# Side chains at the interface of a minibinder and a Fusarium protein

The target is an AA1-like domain-containing protein from Fusarium.

Target sequence: MASRELLVVILNHTNEELNLELESPSLEHAHWLASSDSRPPQEILAGESGMLRCEPNHMGRGFEGSVTYRIVGFEMNNKVTFSWNIPYVGLNKYNCSYPADAFNVKVLGGRGNQAVVVFVFEPSLRSDTN

Starting minibinder: NKLKDLLLRQLERELRKHARRRRRHHHHHHHDHHHHDEDDHDDIRFLKFLKNGLENADDDDDELIRILKVIFANFMKKQ

Co-folded model of the target and the binder:
């Protein structure tokens, strides 16, 4: 069976800094690749990007994980979470949690056994009709 | 999609270059204990993964293809 691998790219298209939460990241049935740039970065500065790479511990098993960042400068509702579920059979699934009144996350790509998924963290597109 | 095709050709070129470098290192006696071979392995793995992601992208998914271009360009700057 071909190795399943996931490359996650997080684009911080906001004016805010993202700091990795202390109890993040989370991986189930997977591990980070050995290279030094495969673990989630501690910070993603405004306008910058971060990458992480993981693979399953065992052939024939799905895996899942998440990474949570604190949005610096906010005291409440100040977390964004990027999540993945890569099943042994079936389609890859991705979920995000974020402060929807101020921010949005787009999910791009992420198909296949050796998937690249892009999470675009950006200002909310909701407009005020003042 | 012309951008997608161009990127795929460039990725294949880079993969061939890295494979050639790795074969040259493999034939040398192990006088250098620096992690050079590990870097080549990781670079090849990353480039293959990026190529596969680009191949799986829909031709009309312009935003994803442009993002993959940026990721590849950043990788090339660090070479």
């Amino acid at each position: 069976m071909a190795s399943r691998e996931l490359l996650v790219v997080i684009l911080n298209h906001t004016n805010e800094e993202l700091n990795l939460e202390l109890e993040s990241p989370s991986l189930e049935h997977a591990h980070w690749l050995a290279s030094s740039d495969s673990r989630p970065p501690q910070e993603i500065l405004a306008g910058e990007s971060g990458m992480l790479r993981c693979e399953p511990n065992h052939m024939g098993r799905g895996f899942e994980g998440s990474v949570t960042y604190r949005i610096v400068g906010f005291e409440m509702n100040n977390k964004v979470t990027f999540s993945w579920n890569i099943p042994y059979v079936g389609l890859n699934k991705y979920n995000c949690s974020y402060p929807a009144d101020a921010f949005n996350v787009k999910v791009l790509g992420g198909r296949g056994n050796q998937a690249v998924v892009v999470f675009v963290f950006e200002p909310s597109l909701r407009s005020d009709t003042n | 999609n012309k951008l997608k095709d161009l990127l795929l050709r460039q990725l294949e070129r880079e993969l061939r270059k890295h494979a050639r470098r790795r074969r040259r290192h493999h034939h040398h006696h192990h006088h250098d204990h620096h992690h050079h071979d590990e870097d080549d392995h990781d670079d090849i793995r990353f480039l293959k993964f990026l190529k596969n992601g680009l191949e799986n992208a829909d031709d009309d998914d312009d935003e994803l293809i442009r993002i993959l271009k940026v990721i590849f360009a950043n990788f090339m700057k660090k070479q």

All structures and binding effects described here are computed, and none has been tested by experiment.

## The binder's loop and its flanking helices

The first mutant carries D58→E, in the binder's loop between helices 2 and 3, where D58 forms a salt bridge with target R111. As a variant of the starting design, our current lead, it is predicted to be an equally effective binder. E58 only grazes R111, which suggests that this salt bridge contributes little. The lead keeps D58.

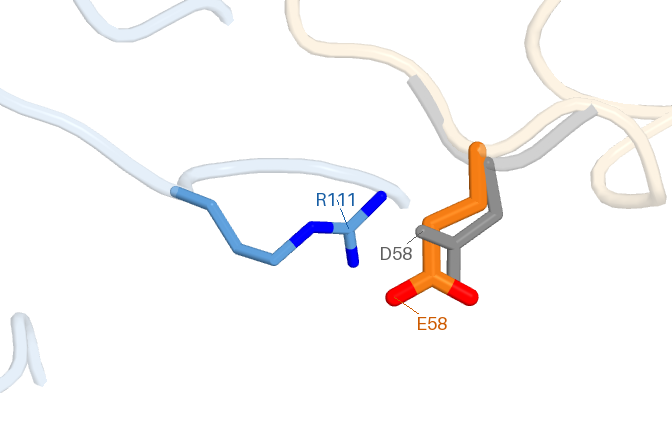
D58→E beside target R111, with the old side chain in gray, the new one in orange and the target residue in blue. The close-ups each come from a single predicted structure, whose polar contacts are dashed; the text goes by what most predictions agree on, which may be fewer bonds.

The next mutant combines D58→P with E63→Y and L64→H in helix 3. D58 pairs with target R111, E63 pairs with target K106 and rests on L108, and L64 lies against target L108 and G109. In the model, this variant looks like a far worse binder than the current lead. No reliable bound arrangement emerges. Losing acidic partners, stiffening the loop and putting polar histidine on a hydrophobic patch could each contribute.

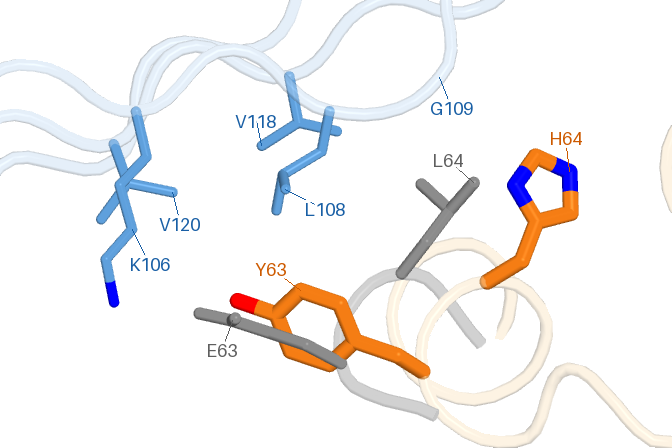
E63→Y and L64→H with target K106, L108, G109, V118 and V120.

R45→Y and F49→A, both in helix 2, come together with L64→I. R45 forms salt bridges with target E5 and E55 and touches L33. F49 covers target E5, L6, L7, Q114, A115 and V116, while L64 meets target L108 and G109. Once these substitutions are introduced, the predicted interaction weakens greatly. The binder's placement becomes uncertain, plausibly because tyrosine lacks arginine's charge and alanine covers little surface, though the effects cannot be separated.

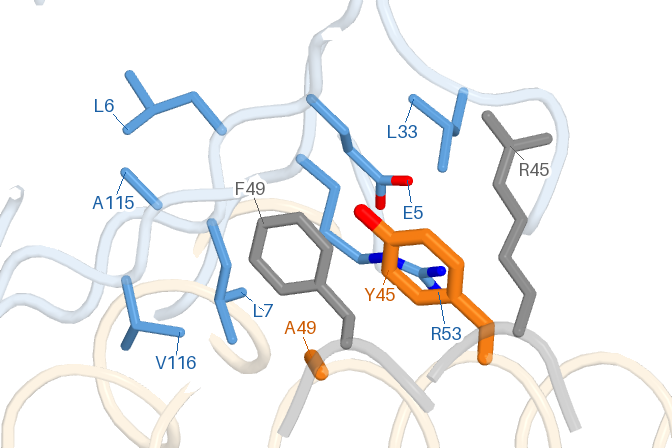
F49→A and R45→Y, overlaid on the lead's pose, near target E5, L7, L33, R53 and V116.

F46→E replaces a helix 2 ring that lies against target M51 and R53. The resulting mutant is predicted to be a weaker binder than the current lead, and its contacts cannot be assigned with confidence. Although glutamate could in principle pair with R53, the site seems to prefer a nonpolar surface against the methionine and the arginine's hydrocarbon stem.

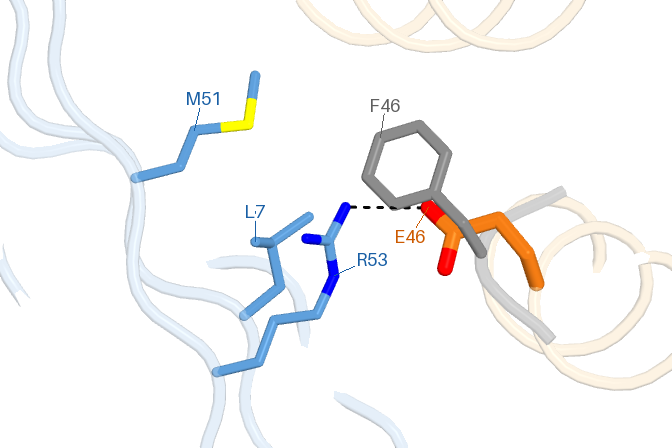
F46→E with target L7, M51 and R53.

N56→D changes a residue at the end of helix 2 whose backbone hydrogen bonds to target R111. The modeled variant looks like neither a better nor a worse binder than the current lead. D56 keeps that bond, probably because a backbone contact depends little on the side chain. The substitution is not carried forward.

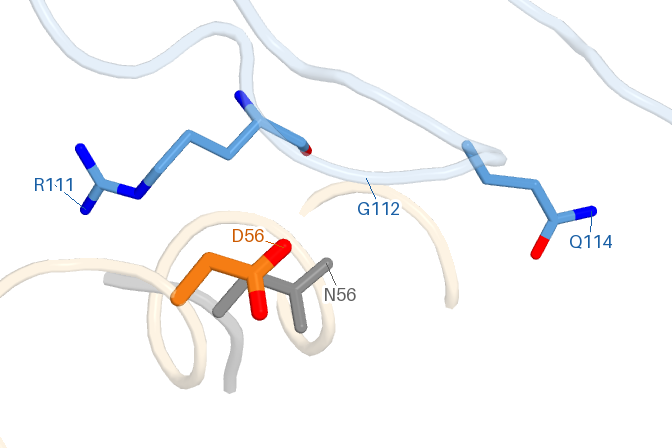
N56→D with target R111, G112 and Q114.

Another mutant joins D42→E and F46→Q in helix 2 with L68→V in helix 3. D42 and L68 merely brush target S35 and V116, respectively, whereas F46 sits against target M51 and R53. With these substitutions in place, the computed interaction weakens sharply. No dependable complex is found. Losing the F46 ring is a likely contributor, as with glutamate, but the other changes may add to the damage.

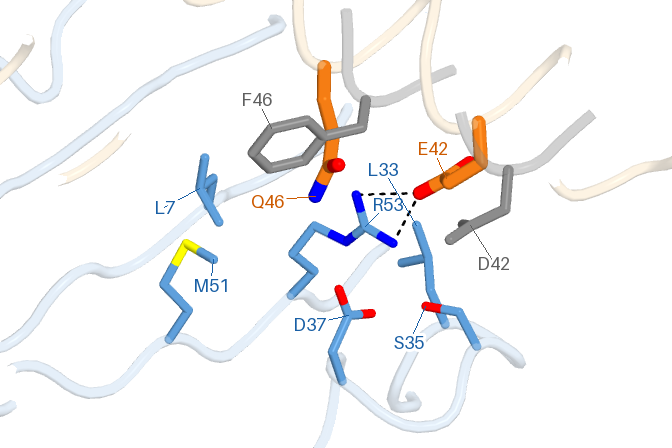
F46→Q and D42→E with target L7, L33, S35, D37, M51 and R53.

D58→V removes the loop charge that pairs with target R111. As a variant of the current lead, it is expected to bind about equally well. V58 hardly reaches R111, and elsewhere binder I71 gains contact with target M51. Again the salt bridge appears dispensable, as ion pairs exposed to water often are. The lead is unchanged.

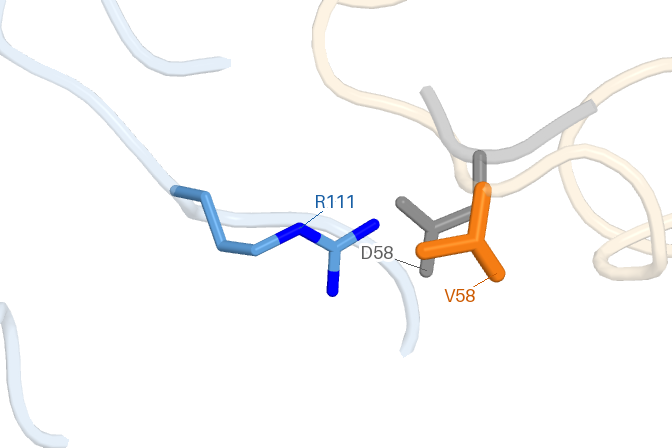
D58→V beside target R111.

L15→I alters a helix 1 residue with no lasting target contact. This variant looks neither better nor worse than the current lead in the prediction, and is set aside. I15 also stays off the interface, and the binder presumably accommodates either of these similar side chains.

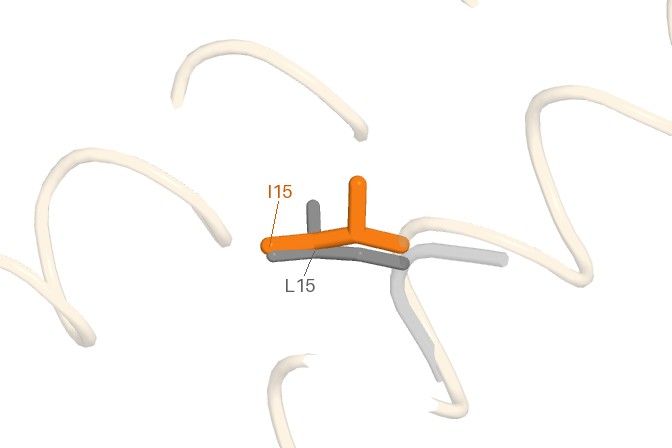
L15→I, with no target residue near enough to be drawn.

## Helix 2 and the target's strands

R45→L, N56→H and E63→D span the interface. R45 pairs with target E5 and E55, the N56 backbone bonds to target R111, and E63 pairs with target K106. Once all three are introduced, the modeled interaction weakens relative to the current lead. The new contacts are uncertain, but leucine cannot form salt bridges, and the shorter aspartate may reach K106 less easily.

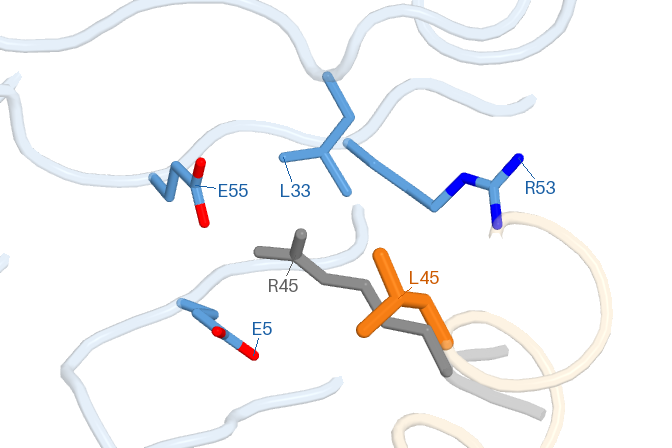
R45→L with target E5, L33, R53 and E55.

R45→E reverses the charge facing target E5 and E55. It comes with N52→K, at a residue that hydrogen bonds to the backbone of target Q114, and A57→G, at a loop residue that skims target R111. The computed variant looks like a much worse binder than the current lead. It has no well-defined position on the target. Repulsion between acids is a reasonable explanation, although the long lysine or a looser loop may also matter.

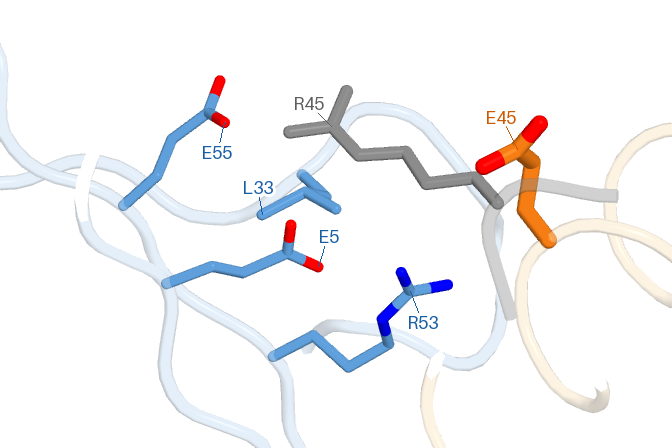
R45→E with target E5, L33, R53 and E55.

The next mutant carries R45→A, F49→Y and E63→I. R45 pairs with target E5 and E55, E63 pairs with target K106, and F49 covers the patch around target L7 and V116. After these changes, the predicted interaction becomes far weaker than the current lead's. The model cannot place the binder reliably. Lost charge pairing could be responsible, so this says little about tyrosine itself at position 49.

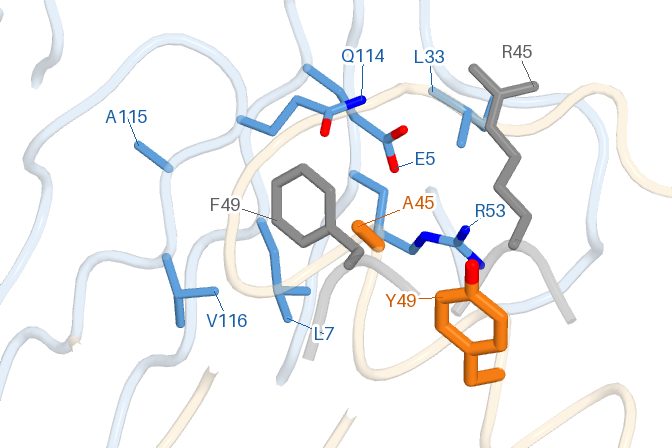
F49→Y and R45→A, overlaid on the lead's pose, near target E5, L7, L33, R53 and V116.

G53→R puts a long, charged side chain on binder helix 2, where glycine lightly touches target V116. This mutant is predicted to be a weaker binder than the current lead. Its bound geometry is unresolved, but glycine probably lets the helix approach the target's strands more closely than arginine allows.

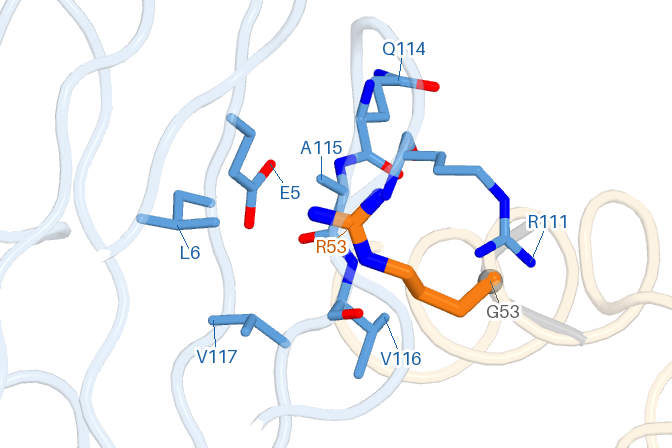
Binder G53→R, overlaid on the lead's pose, near target R111, Q114, A115 and V116.

N52→S shortens the helix 2 side chain that hydrogen bonds to the backbone of target Q114. In the model, the N52→S variant looks like a far better binder than the current lead. S52 keeps the bond and also nestles against Q114. Binder N56 gains a hydrogen bond to the backbone of target R111, F49 trades target A115 for L33 and R53, and binder R45 no longer sits close to the like charge of target R53. The smaller residue may let the whole helix seat more comfortably. This mutant becomes the current lead.

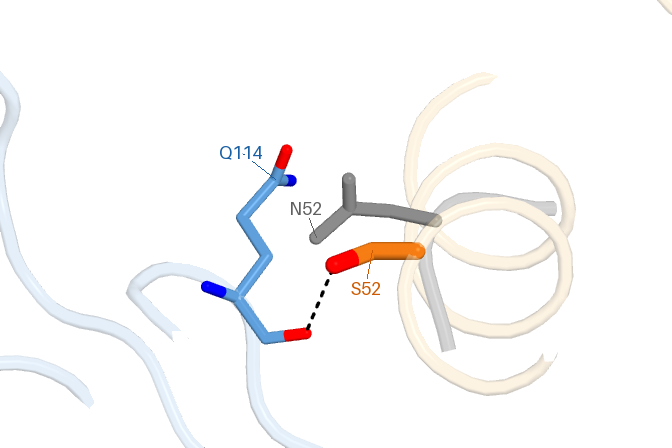
N52→S beside target Q114.

## Around target V116 and R111

F49→V, D61→E and L64→F are now made with S52 in place. In this lead, F49 touches target E5, L6, L7, L33, R53 and V116, loop residue D61 scarcely meets target R111, and L64 rests on target L108 and G109. Once these substitutions are introduced, the predicted interaction strengthens.

V49 covers a smaller patch, at target E5, L7 and Q114. E61 forms a salt bridge with target R111, and F64 keeps leucine's contacts while extending to target V116 and V118. Binder D42 also pairs with target R53, though it nears the like charge of target D37. The longer acid and broader ring may offset the smaller residue at 49, but no substitution can be credited alone. All three pass into the current lead.

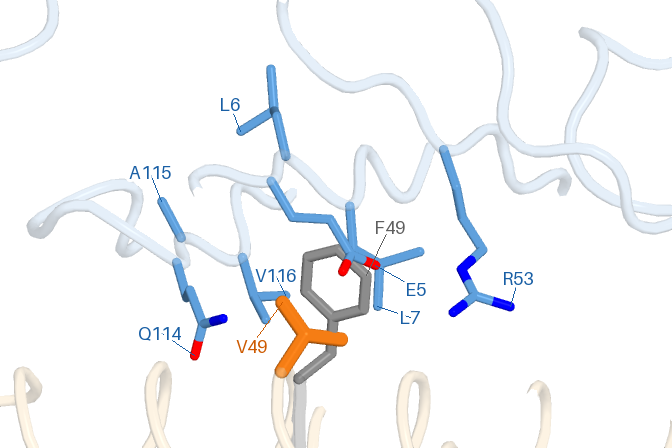
F49→V with target E5, L7, R53, Q114 and V116.

L50→W enlarges a helix 2 residue in marginal contact with target L7 and V116. As a variant of the current lead, it is predicted to be a far weaker binder. W50 only brushes V116, while binder D42 loses its contacts with target R53 and D37, and binder I71 leaves target M51. Changes this widespread suggest that the bulky ring shifts the helices without adding useful packing.

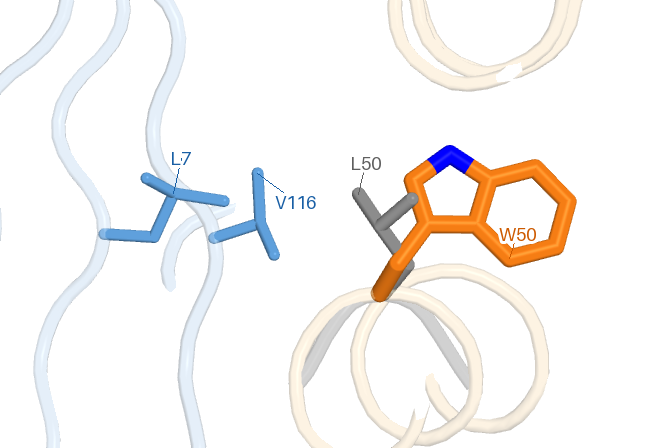
L50→W with target L7 and V116.

N56→H is next combined with I67→T and K77→A in helix 3. N56 lies against target R111 and hydrogen bonds to it through both backbone and side chain. I67 touches target L11 and V118, and K77 has no persistent target partner. The modeled variant looks like neither a better nor a worse binder than the current lead, which stays in place. H56 keeps its backbone bond and packing, loses the side-chain bond and adds contact with target G112. T67 retains isoleucine's partners, while binder I71 loses target M51. Small gains and losses may cancel.

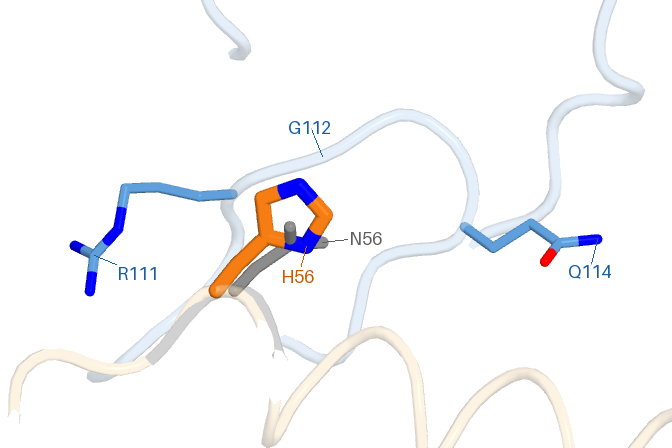
N56→H with target R111, G112 and Q114.

H18→T in helix 1 and E55→K in helix 2 accompany N56→H in another mutant. Of these binder residues, only N56 steadily engages the target, at R111. With the three introduced, the computed interaction persists essentially unaltered, and the lead is retained. H56 again meets target R111 and G112. Binder D42 parts from target R53 and D37, and binder D58 loses its pairing with R111, suggesting that these salt bridges are not essential.

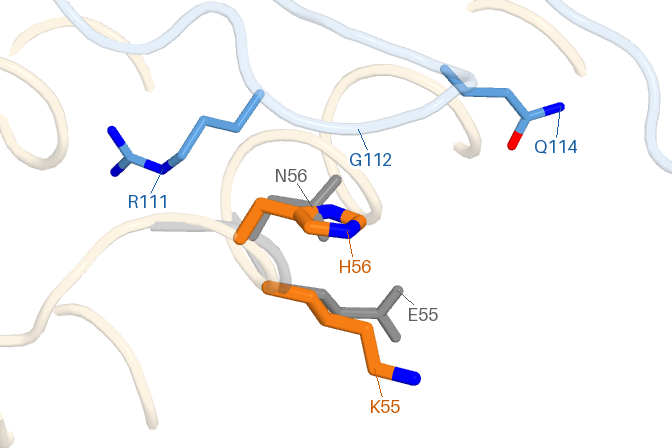
Binder N56→H and E55→K with target R111, G112 and Q114.

L15→I and L54→A are also tried with N56→H. Neither leucine, in helices 1 and 2 respectively, has a stable target contact, while N56 bonds to target R111. This mutant is expected to be a much weaker binder than the current lead, and it yields no trustworthy complex. Because L15→I and N56→H are tolerated in other mutants, suspicion falls on L54→A, though it is not tested alone. Target contacts do not explain the loss; L54 may support the binder's own fold.

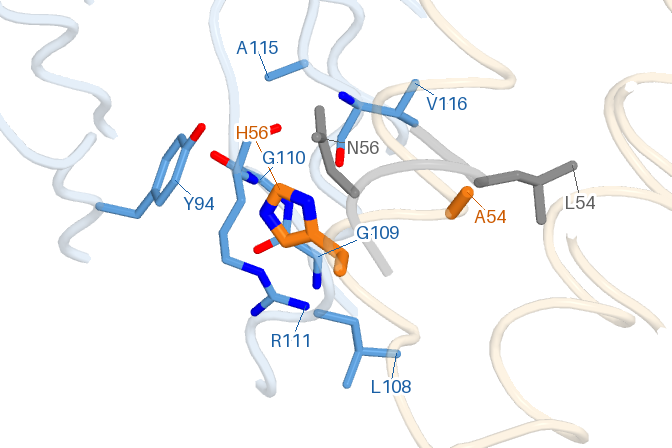
N56→H and L54→A, overlaid on the lead's pose, near target L108, G109, R111 and V116.

H41→I in helix 2, D60→S in the loop and K69→R in helix 3 all replace residues without regular target contacts. In the prediction, the variant looks no better and no worse than the current lead, and is not adopted. The new residues also stay off the target. Binder D58 loses its salt bridge to target R111, again at no apparent cost.

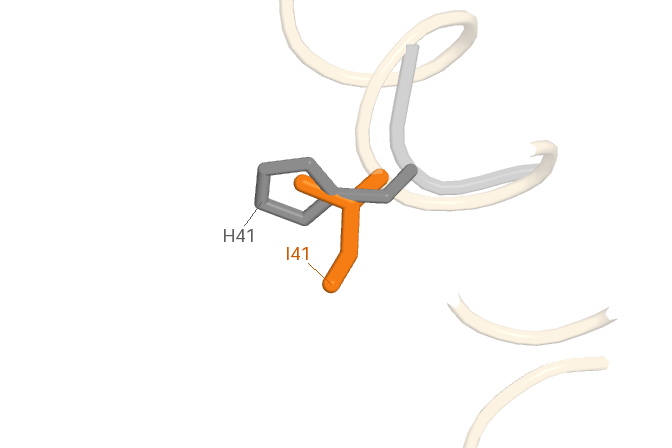
H41→I, with no target residue close enough to show.

## The interface as a whole

The best design overall carries F49→V, N52→S, D61→E and L64→F. It is predicted to bind far better than the starting design, with a confidently modeled interface.

Final sequence: NKLKDLLLRQLERELRKHARRRRRHHHHHHHDHHHHDEDDHDDIRFLKVLKSGLENADDDEDEFIRILKVIFANFMKKQ

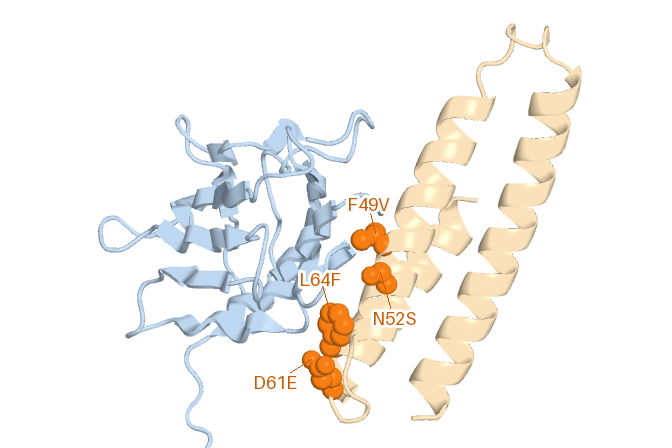
The final complex, with the target in pale blue, the binder in pale orange and the side chains that differ from the start as orange spheres.

Along binder helix 2, the predictions most clearly favor a small hydrogen-bonding serine at 52, against target Q114, and a hydrophobic ring at 46, against target L7, M51 and R53. They also appear to favor arginine at 45, facing target E5 and E55, although it is only ever replaced alongside other residues. Position 49 can hold phenylalanine or, together with E61 and F64, valine.

Around target R111, the favored design offers a backbone hydrogen bond from position 56 and a glutamate at 61, while the side chains at 56 and 58 have room to vary. On helix 3, it pairs E63 with target K106 and lays F64, I67, L68 and I71 across the hydrophobic surface formed by target V9, L11, M51, L108, V116 and V118.

The predictions argue against an acid at binder position 46, tryptophan at 50 and arginine in place of G53. Less directly, they discourage removing the positive charge at 45, making 46 or 64 polar, and cutting 49 or 54 down to alanine.